Side-chain choices in a minibinder against an Eggerthellaceae GIY-YIG protein

The surface this binder covered, on a GIY-YIG domain-containing protein from Eggerthellaceae, had two parts. One was a helical face displaying methionine, tyrosine and histidines among charged residues. The other brought together strand tyrosines, a helical arginine and a lysine-glycine-alanine loop.

Target sequence: MEQKSHYMYVLECADGSLYTGYAVDVQARLAAHNAGKGAKYTRARLPVSLLAYAEFASKHDAMHAEYVFKQLSRNEKDALLASASHSSFEEALKNILT

Starting minibinder, 73 residues: SDPMLEDLINEFLFEVFVAIENSKDLGKAKEEALARVRRYGEKLSPENRAQLIREAEEFIEDAVAELERKRAQ

All structures and binding outcomes here were computed, not measured. The binder met the target through helices 1 and 3. Each trial was built on and compared with the reference, meaning the best design up to that point.

Trial 1. D7Q changed Asp7 in binder helix 1, which lay against target Arg29 in a salt bridge. The variant was predicted to bind more tightly than the starting design and became the reference. Gln7 hydrogen-bonded to target Tyr19 and Arg29 and rested on loop residues Gly38 and Ala39. The longer, neutral amide probably fitted this polar corner well enough to outweigh the lost charge pair.

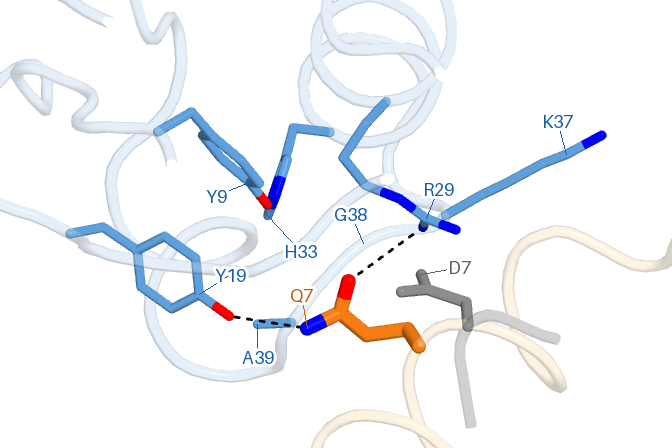
D7Q, with the old side chain gray, the new one orange, and target residues including Tyr19, Arg29, Gly38 and Ala39 blue. The close-ups each come from a single predicted structure, whose polar contacts are dashed; the text goes by what most predictions agree on, which may be fewer bonds.

Trial 2. E55R reversed the charge of Glu55 in binder helix 3, the salt-bridge partner of target Lys59. The binder bearing it fell far below the reference in predicted binding and was dropped. No reliable bound structure emerged, so repulsion between the new arginine and Lys59 was only a plausible explanation.

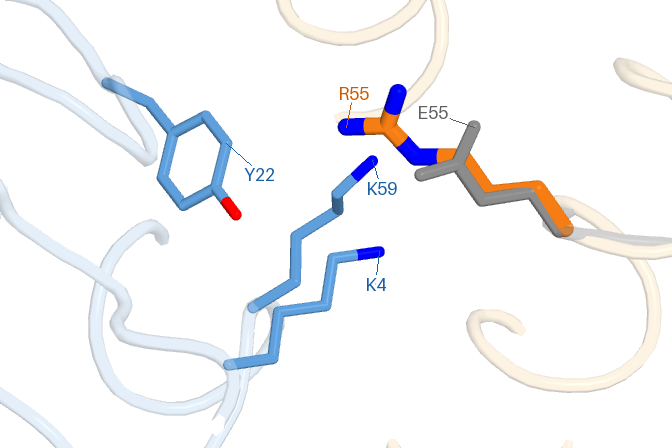
E55R laid onto the earlier design's pose, with target Lys4, Tyr22 and Lys59.

Trial 3. E55Q put a neutral amide in place of the same glutamate opposite target Lys59. With this mutation present, the modelled hold stayed about the same, and Glu55 was retained. Gln55 hydrogen-bonded to Lys59, suggesting that the position did not need a negative charge.

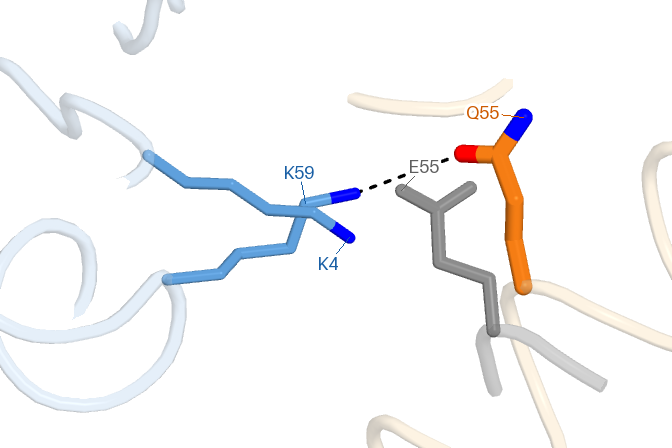
E55Q beside target Lys4 and Lys59.

Trial 4. F59Q replaced Phe59 in binder helix 3, whose ring lay across target Lys59, His60 and Met63. The variant was predicted to bind far less tightly than the reference and was set aside. It could not be placed on the target with confidence. A flexible polar side chain was probably a poor substitute for a broad hydrophobic ring on this helical face.

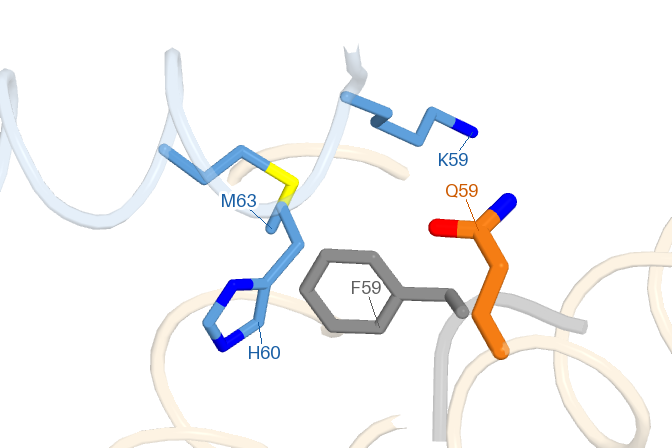
F59Q with target Lys59, His60 and Met63.

Trial 5. L13V shortened Leu13 in binder helix 1, which touched target Met63. The binder bearing it outperformed the reference in the prediction, and Val13 was carried forward. Valine still touched Met63, while binder Glu66 lost its contact with target His60. These contacts did not explain the gain.

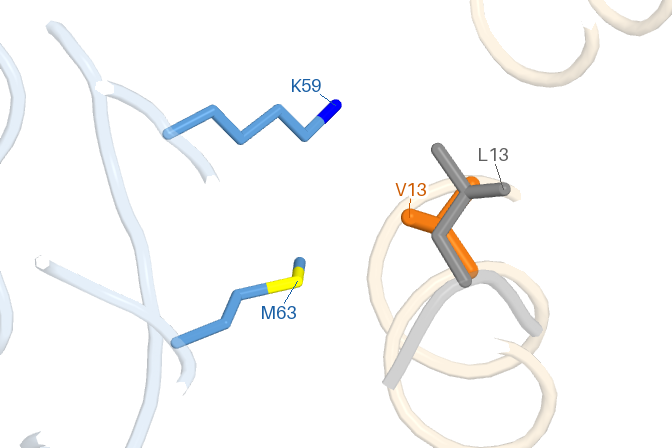
L13V near target Lys59 and Met63.

Trial 6. E21F exchanged Glu21 in binder helix 1, hydrogen-bonded to target His60, for an aromatic residue. With it in place, the computed hold tightened, and this design became the reference. Phe21 settled against target His64 and Tyr67. Binder Asn22 also gained a hydrogen bond to Tyr67, and binder Glu66 again met His60. Covering the target's rings with another ring likely offered more than the former polar contact.

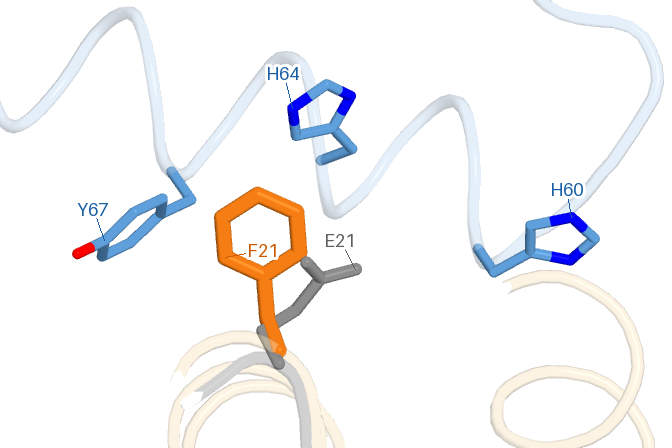
E21F with target His60, His64 and Tyr67.

Trial 7. F17L altered Phe17 in binder helix 1, which sat against target Met63, His64 and Tyr67. Predicted binding was much weaker than for the reference, so Phe17 stayed. Leu17 reached only Met63. Hydrophobicity alone was apparently insufficient, since leucine lacked the reach and flat face to cover the neighboring target rings.

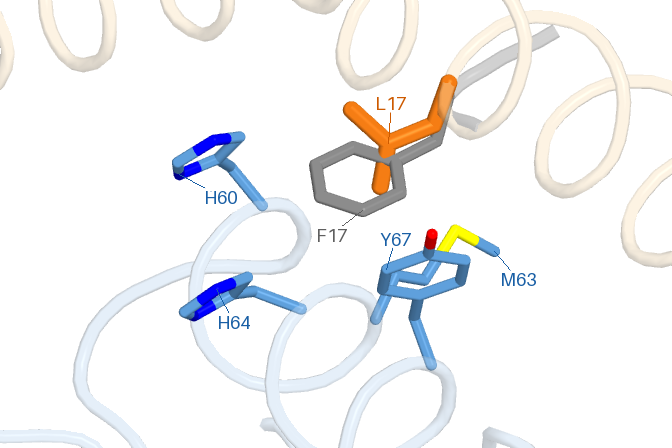
F17L among target His60, Met63, His64 and Tyr67.

Trial 8. Q7D restored aspartate where binder Gln7 hydrogen-bonded to target Tyr19 and Arg29 and touched Gly38 and Ala39. This binder underperformed the reference in the calculation and was not kept. Asp7 hydrogen-bonded only to the Ala39 backbone, and binder Pro3 lost contact with target Lys37. The shorter side chain seemed unable to span the site as glutamine had.

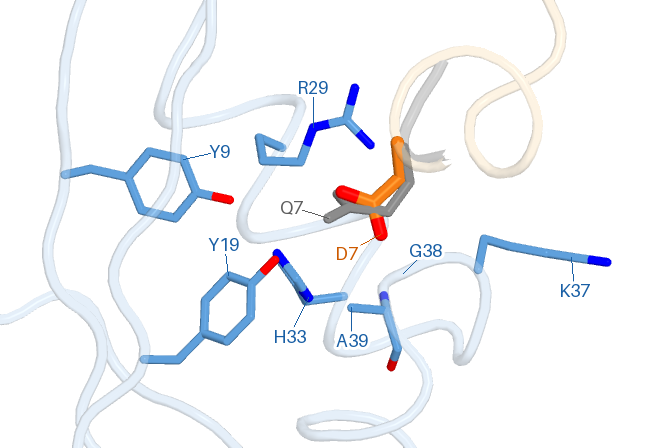
Q7D with target Tyr19, Arg29, Lys37, Gly38 and Ala39.

Trial 9. Q7R placed a long, positive side chain where binder Gln7 linked target Tyr19, Arg29 and the loop. With arginine there, the predicted hold loosened greatly, and Gln7 remained. Arg7 touched target Arg29 and Gly38, but its charge lay close to those of target Arg29 and Arg43, making repulsion a likely cause. Binder Pro3 also lost its backbone hydrogen bond to Arg29, and binder Pro3 and Met4 came away from target Lys37.

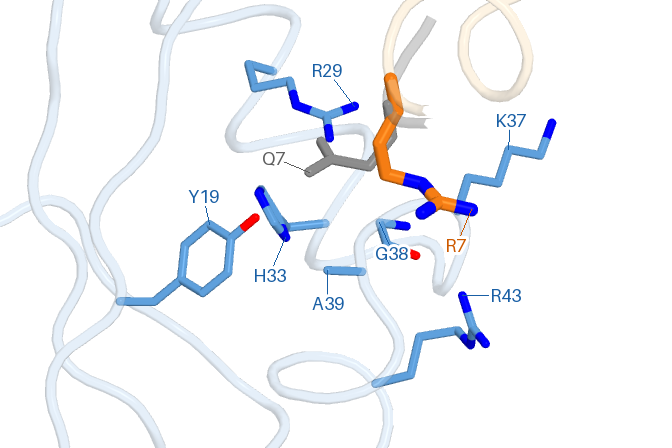
Q7R near target Arg29, Lys37, Gly38 and Arg43.

Trial 10. V13L, V37T and E66D were made together. Binder Val13 touched target Met63, binder Val37 in helix 2 had no lasting target contact, and binder Glu66 in helix 3 leaned on target His60. The combination was predicted to outperform the reference, and all three mutations were carried forward. Leu13 still met Met63, and Thr37 stayed out of the interface. Asp66 lay against His60 and added a hydrogen bond to it, despite approaching the like charge of target Asp61. That bond may have helped, but no mutation could be credited individually, and V13L undid an earlier gain.

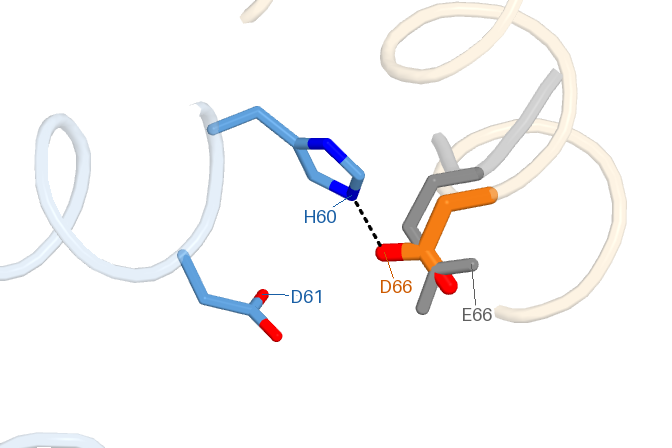
E66D beside target His60 and Asp61.

Trial 11. E6D shortened Glu6 in binder helix 1, which formed a salt bridge with target Arg29. The variant was expected to bind about as tightly as the reference, which kept Glu6. Asp6 only grazed Arg29, suggesting that this salt bridge contributed little.

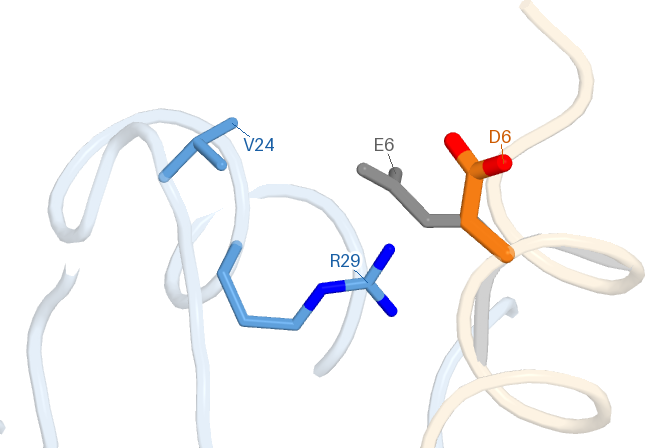
E6D with target Val24 and Arg29.

Trial 12. Q7V, F14I and A63W changed both contacting helices. Binder Gln7 engaged target Tyr19, Arg29 and the loop; binder Phe14 covered target Met63, Glu66, Tyr67 and Lys70; and binder Ala63 touched target His60. The binder bearing all three underperformed the reference in the prediction and was discarded. Val7 touched Arg29, Gly38 and Ala39 without hydrogen bonding, Ile14 no longer reached Tyr67 or Lys70, and Trp63 rested on His60. Elsewhere in the binder, Met4 gained a backbone-to-backbone hydrogen bond with target Lys37, Asn10 met target Met63, and Glu11 hydrogen-bonded to target Tyr19, while Pro3 and Asn22 lost their hydrogen bonds. Losing the amide or the ring could have explained the decline, but the effects were not separated.

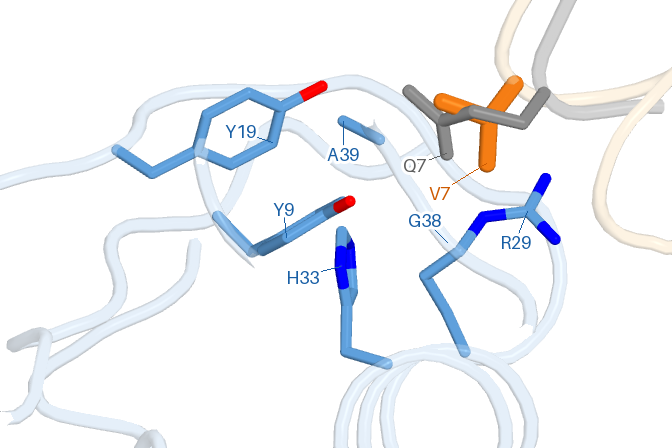
Q7V among target Tyr19, Arg29, Gly38 and Ala39.

Trial 13. D62L replaced Asp62 in binder helix 3, which only brushed target His60. With leucine present, the modelled hold was essentially unchanged, and Asp62 stayed. Leu62 made equally little contact with His60, so its hydrophobic surface probably went unused.

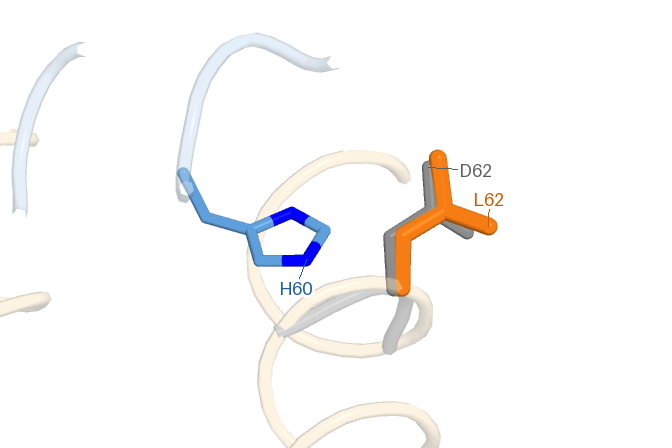
D62L near target His60.

Trial 14. M4E introduced an acid at Met4 of binder helix 1, which lay against target Lys37. The variant's predicted affinity was about that of the reference, and Met4 was kept. Glu4 also lay against Lys37, with no salt bridge appearing. This contact seemed fairly indifferent to which of the two side chains supplied it.

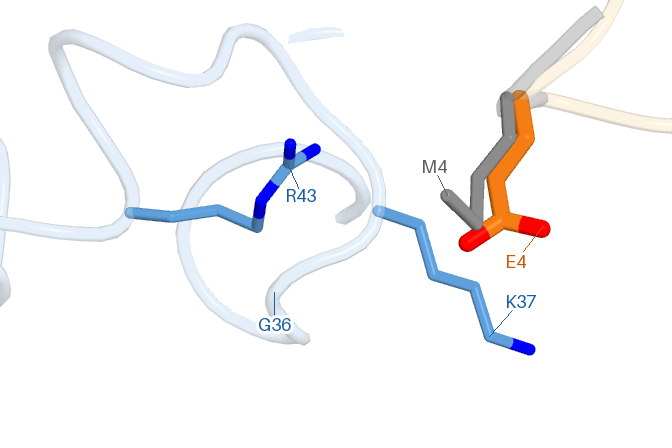
M4E with target Gly36, Lys37 and Arg43.

Trial 15. F21Y added a hydroxyl to binder Phe21, whose ring covered target His64 and Tyr67. The binder bearing it performed like the reference in the calculation, so Phe21 remained. Tyr21 preserved the packing and hydrogen-bonded to His64. The ring probably did most of the work, with the new bond merely replacing bonds to water.

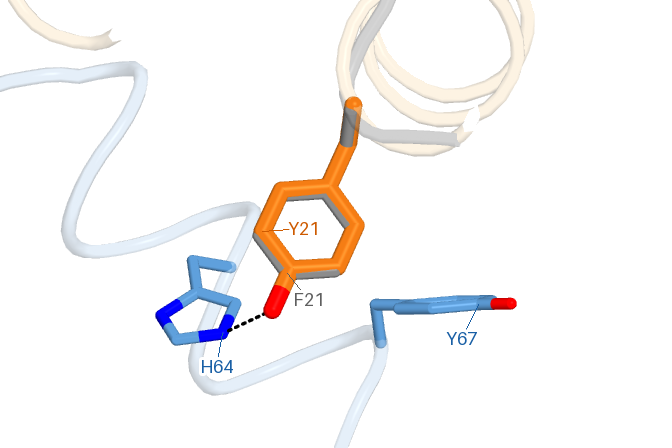
F21Y beside target His64 and Tyr67.

Trial 16. Q7D was made on the current reference, where binder Gln7 still contacted target Tyr19, Arg29, Gly38 and Ala39. With aspartate present, the predicted hold loosened, and the mutation was rejected. This time Asp7 lay against Arg29 in a salt bridge, but binder Pro3 lost its backbone hydrogen bond to Arg29, and binder Pro3 and Met4 left target Lys37. The charge pair apparently could not replace the wider network around glutamine.

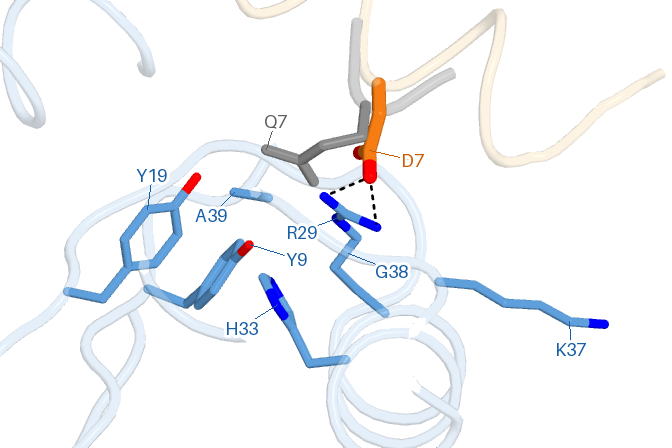
Q7D among target Tyr19, Arg29, Lys37, Gly38 and Ala39.

Trial 17. E55Q was also revisited, with binder Glu55 still forming its salt bridge to target Lys59. The variant was computed to bind about as tightly as the reference, which stayed in place. Gln55 scarcely reached Lys59 here, suggesting that even a hydrogen bond was dispensable at this position.

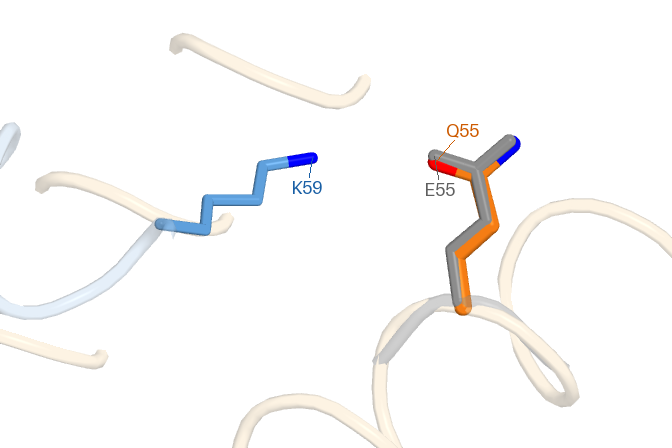
E55Q with target Lys59.

Trial 18. Q7Y, N10V and E11I changed a polar cluster in binder helix 1. Gln7 engaged target Tyr19, Arg29 and the loop, Asn10 rested on target Tyr22 and hydrogen-bonded to target Lys59, and Glu11 lightly touched target Tyr19 and Ala39. This binder greatly underperformed the reference in the prediction and was dropped. Its bound arrangement was too uncertain to interpret. Lost hydrogen bonds or crowding by tyrosine were possible causes, but no single mutation could be blamed.

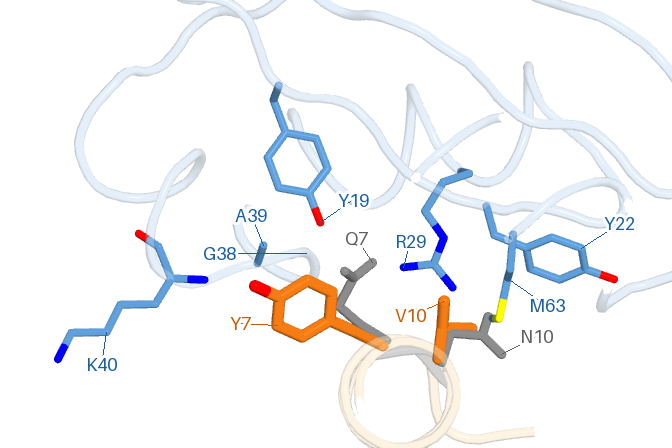
Q7Y and N10V laid onto the earlier design's pose, with target Tyr19, Tyr22, Arg29, Gly38 and Ala39.

The best design overall came from trial 10 and was predicted to bind far better than the start. It carried D7Q, E21F, V37T and E66D, with position 13 back at leucine.

Final sequence: SDPMLEQLINEFLFEVFVAIFNSKDLGKAKEEALARTRRYGEKLSPENRAQLIREAEEFIEDAVADLERKRAQ

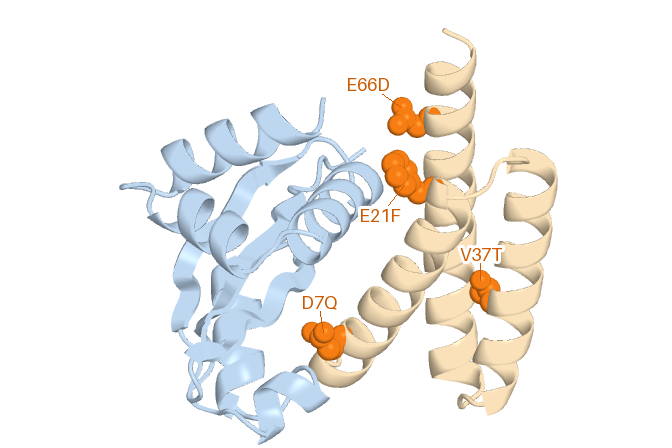
The final complex, with the target pale blue, the binder pale orange, and side chains that differ from the start as orange spheres.

On the target's helical face, the predictions favored broad aromatic coverage. Binder Phe17 and Phe59 covered the region around target His60 and Met63, and replacing them with leucine and glutamine, respectively, was very costly. Binder position 21 suited phenylalanine or tyrosine against target His64 and Tyr67. Binder Phe14 extended this patch, though it was never changed alone. At binder position 13, valine beat leucine in the only isolated comparison, although the best design carried leucine. Binder Asp66 hydrogen-bonded to target His60, but its separate value remained unknown.

At the polar corner formed by target Tyr19, Arg29, Gly38 and Ala39, the predictions favored a neutral, hydrogen-bonding glutamine at binder position 7. They disfavored aspartate there, and strongly disfavored arginine at binder positions 7 and 55, each facing positive target residues. Making the binder's cluster at 7, 10 and 11 more hydrophobic was likewise strongly disfavored. Binder positions 4, 6 and 62 tolerated the mutations tried, and 55 accepted glutamine, so ring packing and a well-fitted amide appeared to matter more to predicted binding than the salt bridges tested.